Researcher: A tyrosine stands out among the small and acidic side chains on the strands of our target, a DUF2190 domain-containing protein.

The target sequence is: MSKISFDGIGEVVATFTCGADVKAGQVVKASGNGAVDKCGDGERFCGVALTAEDGYAAVQVAGLVKVAAAEGVAVGWNKLLADGTGGVKKDSASPATGGDYLVISVDSDGAVVRL

The starting minibinder, 63 residues long, is: DEDVVTFYDKWGRFLFTATTDNPLAREIIEKRLPKGSVVNGYRVIFVLILPSGRRYYVAVQIN

A model of the two together, with the target as the first chain:
Amino acid sequence: MSKISFDGIGEVVATFTCGADVKAGQVVKASGNGAVDKCGDGERFCGVALTAEDGYAAVQVAGLVKVAAAEGVAVGWNKLLADGTGGVKKDSASPATGGDYLVISVDSDGAVVRL
Amino acid sequence: DEDVVTFYDKWGRFLFTATTDNPLAREIIEKRLPKGSVVNGYRVIFVLILPSGRRYYVAVQIN
């Protein structure tokens, strides 16, 4: 199994208010001034909640992070969308609406994505 | 209502969240360890401090 060890989790983190459905390890979307919420299937995401408790989340908005990834997400540049479960999927639409992300590794546990 | 620590493995995968009933989380919480602290193979990488004074920690496995 090929895994990348990296020291980039938590590189750029900001505190947001969050909805009750936000869970640690999941992608989130901006939902207002200083606020994030759980992404629905096919939505763009702004970061990953590293912790989410009592209506607050520490959200990583830049740097490397590992998230669950649907089949089809590969090493290289991908247009990505949220998959509705807290992970990401490749945007194969024409035209694509997903953000551009560099994926540096993929394994059975997920993909390491540069935010 | 309690202070919480969220743990990640060295590859950035979410592992679990724990409170003071977990010995590792208890050490971080009770000692109020700051960002950069290393304890039992984990580094504290972020501390979210709420208006109430409660603290939510993020810790990442090192090597």
């Amino acid at each position: 199994m090929s895994k990348i060890s990296f020291d980039g989790i938590g590189e750029v983190v900001a505190t947001f208010t969050c909805g009750a459905d936000v869970k640690a390890g999941q992608v989130v979307k901006a939902s207002g001034n200083g606020a994030v919420d759980k992404c629905g299937d096919g939505e763009r995401f702004c970061g990953v909640a590293l912790t989410a408790e009592d209506g607050y989340a520490a959200v990583q908005v830049a740097g490397l992070v590992k998230v669950a990834a649907a089949e089809g997400v590969a090493v290289g540049w991908n247009k990505l969308l949220a998959d509705g479960t807290g992970g990401v999927k490749k945007d194969s639409a024409s035209p694509a609406t997903g953000g551009d992300y560099l994926v540096i590794s993929v394994d059975s546990d997920g993909a390491v994505v540069r935010l | 209502d309690e202070d919480v620590v969220t743990f990640y493995d060295k590859w950035g995968r979410f592992l679990f969240t724990a409170t003071t009933d977990n010995p590792l989380a208890r050490e971080i919480i009770e000692k109020r360890l700051p960002k950069g602290s290393v304890v039992n193979g984990y580094r504290v990488i972020f501390v979210l401090i709420l208006p109430s004074g409660r603290r939510y920690y993020v810790a990442v496995q090192i090597n």

How do they meet?

Modeller: Binder strands 1, 4 and 5 and nearby loops cover a surface that includes that tyrosine, the target's Tyr56. All structures and binding outcomes here are computational estimates, and none has been measured. Each step is compared with the incumbent, the best design so far.

Researcher: What happens with valine in place of the binder's Ile45, on strand 4?

Modeller: The variant is predicted to bind more weakly. Ile45 rests against the target's Ile9, and valine, one carbon smaller, may not reach as well. That is an inference, since the variant has no reliable modelled pose.

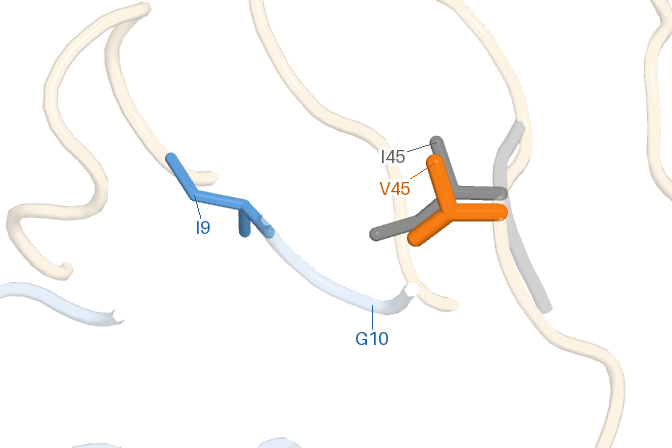
Valine (orange, new) in place of Ile45 (gray, old), with the target's Ile9 and Gly10 in blue. These views use one predicted model apiece and draw its polar contacts as dashes; the text follows the consensus of the predictions, so the two can differ.

Researcher: And isoleucine in place of Pro51, in a loop, with lysine in place of Tyr56, on strand 5?

Modeller: That pair ranks lower. The binder's Pro51 lies against the target's Tyr56, while the binder's own Tyr56 covers target Glu53 and Asp54, hydrogen bonding to the latter. The new arrangement is uncertain, and neither mutation can be blamed alone.

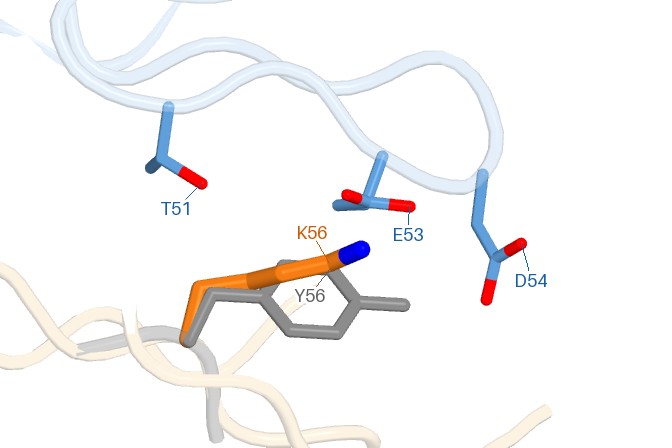
Lysine in place of Tyr56, overlaid on the earlier pose beside target Thr51, Glu53 and Asp54.

Researcher: What about aspartate in place of Pro51, by itself?

Modeller: It also ranks lower. No dependable pose emerges, but proline's ring probably suits the target's Tyr56 better than a charged group does, and may also hold the loop in shape.

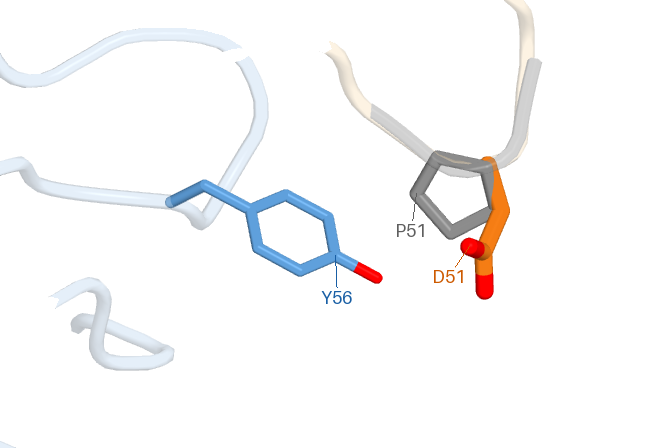
Aspartate in place of Pro51, overlaid on the earlier pose beside target Tyr56.

Researcher: In another loop, how do asparagine in place of Arg13 and isoleucine in place of Phe14 fare?

Modeller: They rank about level, so the start remains the incumbent. Arg13's salt bridge and backbone hydrogen bond to target Asp109 go, while Asn13 still touches that residue and hydrogen bonds to target Lys66. Ile14 keeps the contact with target Ala24 and adds Gly25, whose backbone loses its bond to binder Tyr8. Gains and losses may cancel.

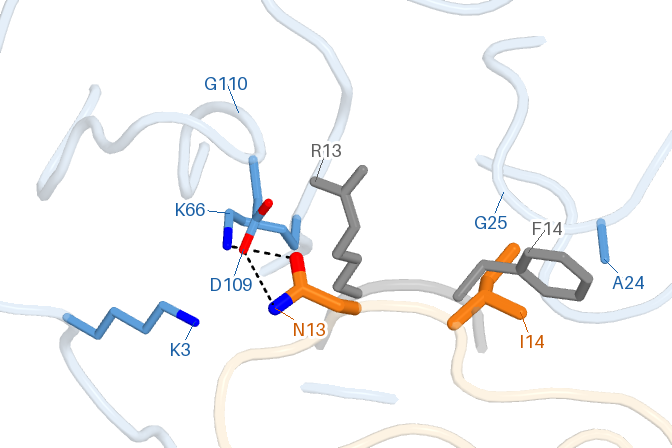
Asparagine in place of Arg13 and isoleucine in place of Phe14, near target Ala24, Gly25, Lys66 and Asp109.

Researcher: Suppose asparagine in place of Arg13 comes with leucine in place of Val4, on strand 1.

Modeller: This design is predicted to bind more tightly and becomes the incumbent, with both mutations. Asn13 trades the salt bridge for hydrogen bonds to target Lys66 and Asp109. Leu4 leans on target Glu53 as valine does, perhaps covering it more fully. The step doesn't separate their contributions.

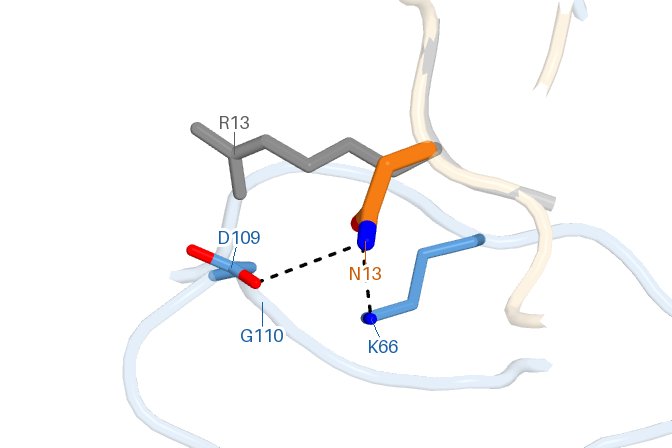
Asparagine in place of Arg13, near target Lys66, Asp109 and Gly110.

Researcher: What comes of arginine in place of Phe46, on strand 4, with glutamate in place of Tyr56?

Modeller: Predicted binding is far weaker, and the complex cannot be placed with confidence. Phe46 sits on the target's Val13 and Ala58, a nonpolar patch unlikely to welcome a charge. Glutamate at 56 would face the target's acidic Glu53 and Asp54. Either mismatch could be responsible.

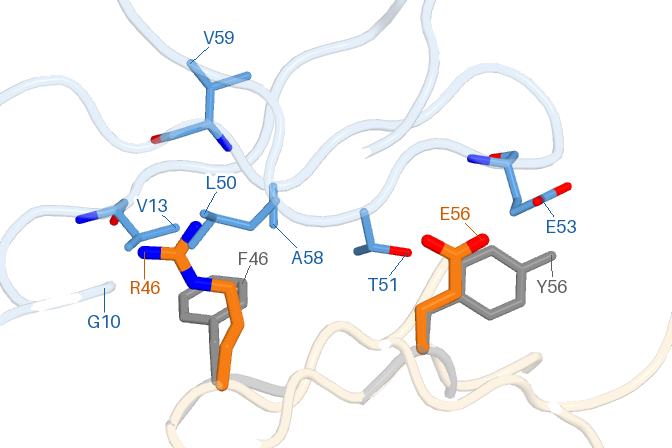
Arginine in place of Phe46 and glutamate in place of Tyr56, overlaid on the earlier pose near target Val13, Glu53 and Ala58.

Researcher: And leucine in place of the loop's Gly12, with asparagine in place of Leu48, on strand 4?

Modeller: Together they rank lower. Gly12 only grazes the target, whereas Leu48 nestles among its Thr15, Tyr56, Ala57 and Ala58. Asparagine may spoil that packing, or leucine may crowd the loop; without a trustworthy pose, both remain possible.

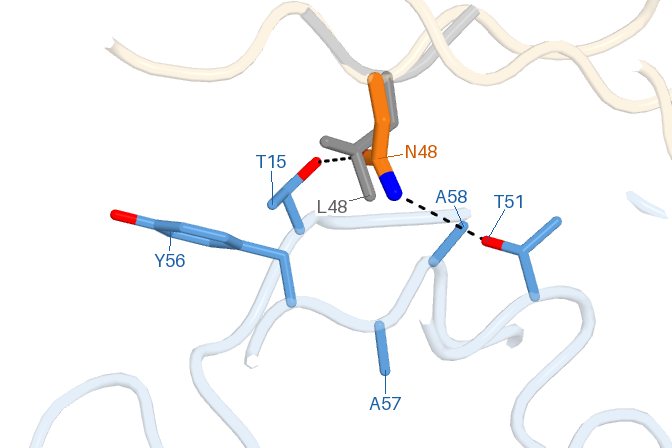
Asparagine in place of Leu48, near target Thr15, Tyr56, Ala57 and Ala58.

Researcher: What does tyrosine in place of Trp11 do, in the same loop?

Modeller: Predicted binding is essentially unchanged, and tryptophan stays. Trp11 lies along the target's Lys3, Ile4 and Ser5. Tyrosine keeps all but Ser5, so a smaller aromatic ring seems adequate.

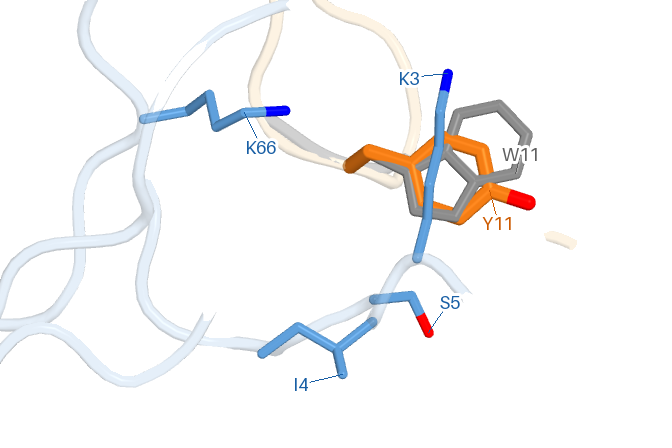
Tyrosine in place of Trp11, near target Lys3, Ile4 and Ser5.

Researcher: How about alanine in place of Arg43, on strand 4?

Modeller: It is predicted to bind more weakly. Arg43 forms a salt bridge with the target's Asp7, which alanine cannot make. That loss is the likely cause, though the variant's geometry is unresolved.

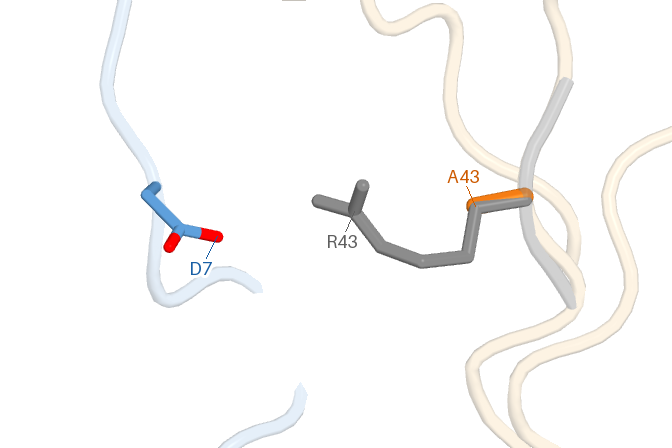
Alanine in place of Arg43, overlaid on the earlier pose beside target Asp7.

Researcher: And tryptophan in place of Arg54, on strand 5?

Modeller: That ranks far lower. Arg54 pairs with the target's Asp54, and tryptophan removes the charge while adding a rigid, bulky ring. Either could matter, and there is no credible pose to distinguish them.

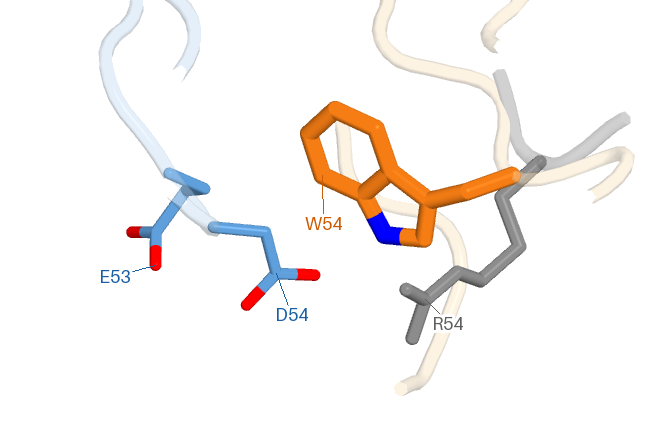
Tryptophan in place of Arg54, overlaid on the earlier pose beside target Glu53 and Asp54.

Researcher: Back in the loop, what about aspartate in place of Trp11?

Modeller: The design ranks lower. Its contacts are uncertain, but a short, charged side chain presumably cannot replace the broad face that tryptophan lays on the target's Lys3 through Ser5.

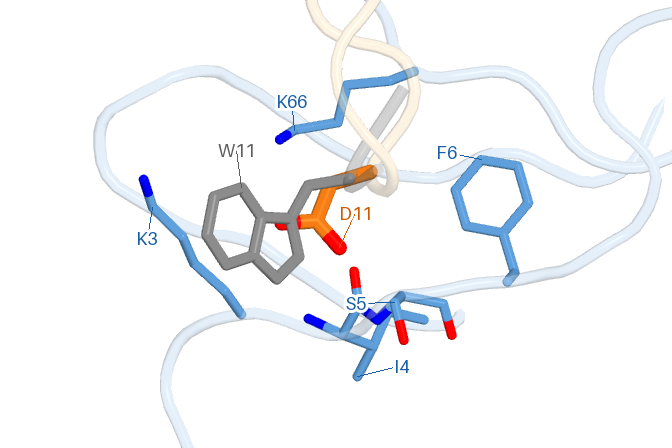
Aspartate in place of Trp11, overlaid on the earlier pose near target Lys3, Ile4 and Ser5.

Researcher: What follows from leucine in place of Tyr8, on strand 1?

Modeller: It is predicted to bind far more weakly, with no settled pose. In the incumbent, Tyr8 presses on the target's Leu50 and hydrogen bonds to the backbone of that residue and Gly25. Leucine is hydrophobic but lacks the reach and the hydroxyl, which suggests that these anchor the strand.

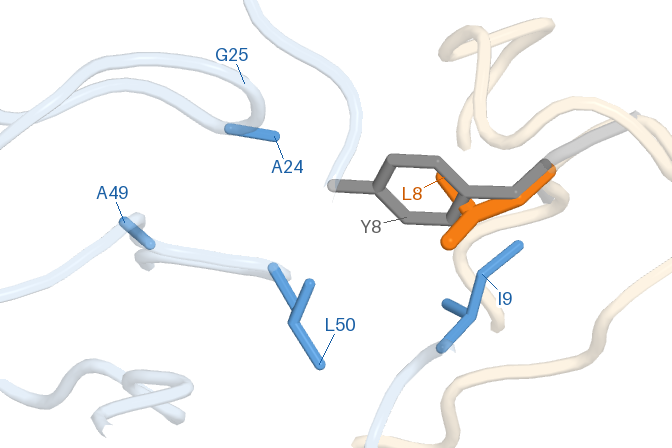
Leucine in place of Tyr8, near target Gly25, Ala49 and Leu50.

Researcher: And glutamine in place of Trp11?

Modeller: It ranks lower. Whether it still meets the target's Lys3 through Ser5 is unclear. With tyrosine tolerated and both aspartate and glutamine disfavored, the position appears to prefer an aromatic ring.

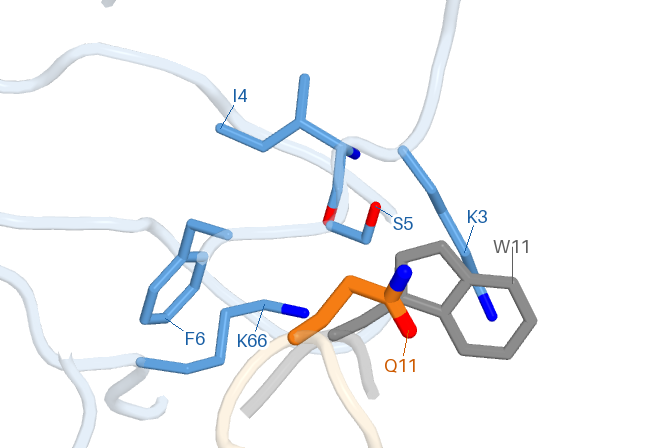
Glutamine in place of Trp11, overlaid on the earlier pose near target Lys3, Ile4 and Ser5.

Researcher: How does lysine in place of Val60, on strand 5, compare?

Modeller: It ranks higher and is carried forward. Valine touches the target's Ile9, whereas lysine reaches its Phe6, packing there and hydrogen bonding to the backbone. Binder Lys10 gains a backbone bond to that same phenylalanine, and binder Arg43 takes over from Ile45 against target Ile9. A long side chain with a polar tip plausibly suits this target loop.

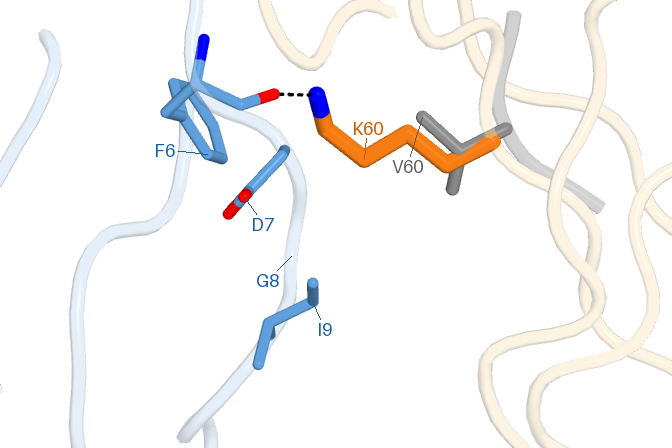
Lysine in place of Val60, near target Phe6, Asp7, Gly8 and Ile9.

Researcher: What about isoleucine in place of the binder's Tyr56?

Modeller: This variant is predicted to bind far more tightly and is the new incumbent. Isoleucine gives up the hydrogen bond to target Asp54, keeps the contact with Glu53 and adds Thr51. Binder Leu50 now meets target Asp54, while binder Leu48 leaves target Ala58. A compact, nonpolar, beta-branched residue may fit this strand better than tyrosine or the charged replacements in earlier pairs.

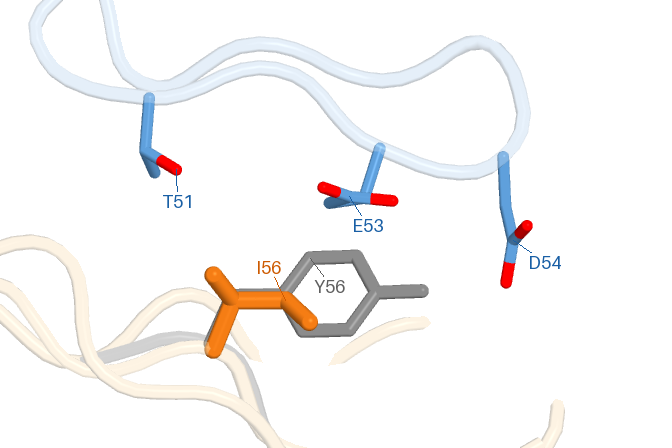
Isoleucine in place of Tyr56, near target Thr51, Glu53 and Asp54.

Researcher: And aspartate in place of Leu50, on strand 4, with methionine in place of Lys60?

Modeller: They rank far lower. Asp50 still touches target Tyr56 but loses Asp54, perhaps through charge repulsion. Met60 settles on target Ile9, giving up Phe6. Binder Lys10 loses its Phe6 bond too, and both it and Trp11 leave target Ser5. The cost cannot be assigned to one mutation.

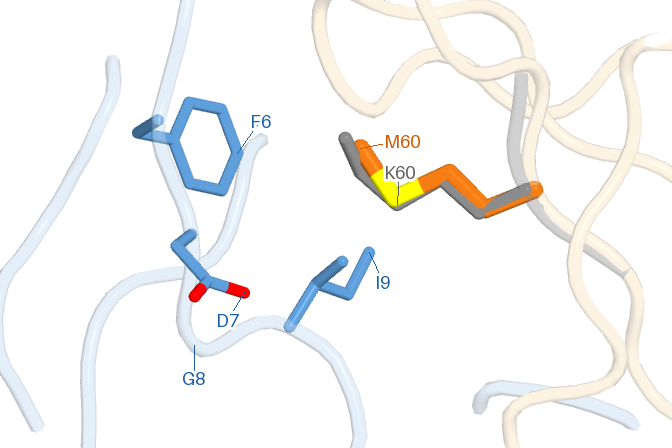
Methionine in place of Lys60, near target Phe6 and Ile9.

Researcher: What of serine in place of the loop's Lys10, with isoleucine in place of Lys60?

Modeller: Weaker binding is predicted. Ser10 hardly reaches target Ser5 and Phe6, where Lys10 packs and bonds, and Ile60 shifts from target Phe6 to Ile9. Binder Arg43 regains its salt bridge to target Asp7, apparently without compensating. Both steps that remove Lys60 are consistent with a useful polar tip, though neither isolates it.

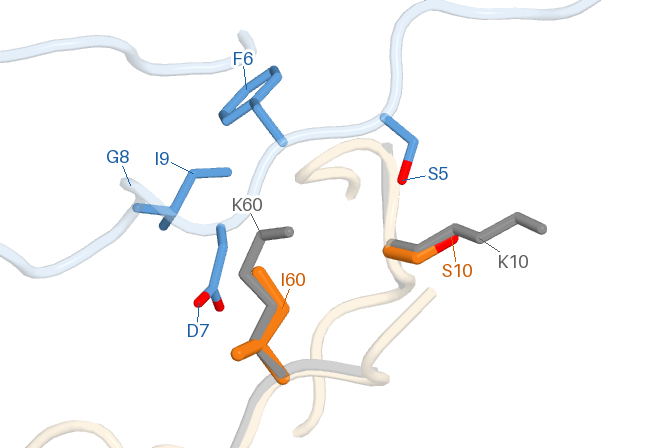
Serine in place of Lys10 and isoleucine in place of Lys60, near target Ser5, Phe6 and Ile9.

Researcher: How does tryptophan in place of Gly12 fare?

Modeller: It ranks far lower. Where glycine makes little contact, tryptophan lies against target Glu11, Val65 and Lys66 and bonds to the backbone of Leu64. Binder Trp11 shifts from target Ser5 to Phe6, and binder Asn13 stops packing against target Asp109. The contacts don't explain so large a drop; the loop may need glycine's flexibility.

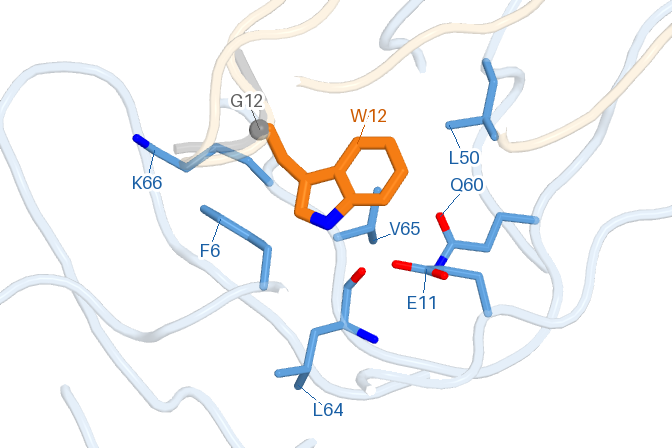
Tryptophan in place of Gly12, near target Glu11, Leu64, Val65 and Lys66.

Researcher: And lysine in place of Asn13?

Modeller: It is predicted to bind more tightly, and is kept. Lysine exchanges asparagine's hydrogen bonds for a salt bridge with target Asp109, lying against both it and Lys66. Binder Trp11 leaves target Ile4 and gains packing and a backbone bond with Lys66. Binder Tyr8 adds a bond to the target's Ala49 backbone, while binder Lys10 releases target Ser5 and Phe6. The benefit may come from this rearrangement as well as the charge, which the original arginine also has.

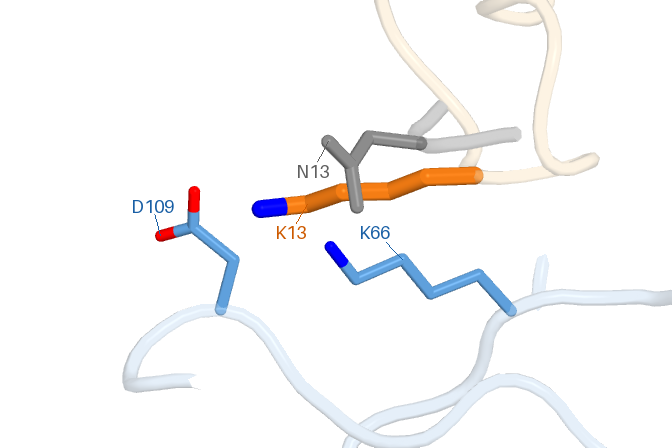
Lysine in place of Asn13, near target Lys66 and Asp109.

Researcher: Which design comes out on top?

Modeller: That one, which ranks far higher than the start. It has leucine in place of Val4, lysine in place of Arg13, isoleucine in place of Tyr56 and lysine in place of Val60.

Its sequence is: DEDLVTFYDKWGKFLFTATTDNPLAREIIEKRLPKGSVVNGYRVIFVLILPSGRRIYVAKQIN

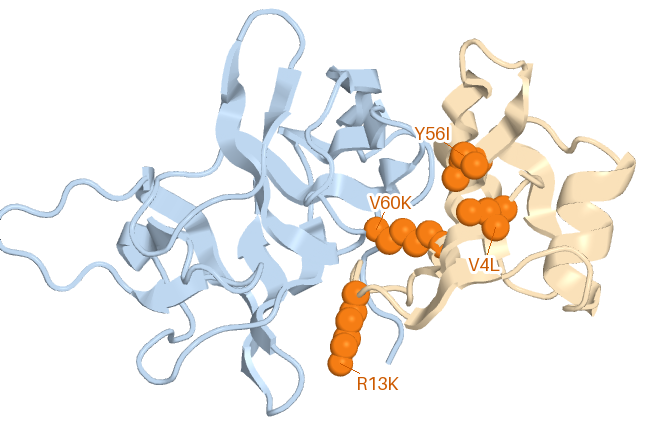
The final complex, with the target pale blue, the binder pale orange and side chains that differ from the start as orange spheres.

Researcher: So what does this target want from a binder?

Modeller: The predictions favor a largely nonpolar face against the target's strands: binder Phe46 on target Val13 and Ala58, binder Leu48, Leu50 and Pro51 around target Tyr56, and binder Leu4, Ile56 and Val58 over target Leu50, Thr51 and Glu53. Single mutations most strongly support isoleucine at 56 and tyrosine at 8, which bonds to the target's backbone.

Around that face, they favor positive side chains opposite the target's acids. In the confidently modelled final complex, binder Lys13 pairs with Asp109, Arg43 with Asp7, Arg54 with Glu53 and Asp54, and Lys60 now with Glu11. The binder's loop ranks best with an aromatic ring at 11 and glycine at 12.

They disfavor shortening Ile45, removing either of those arginines, adding bulk at 12, or putting aspartate at 51. Charged or polar residues at 46, 48, 50 and 56 also look best avoided, though that evidence comes only from paired mutations.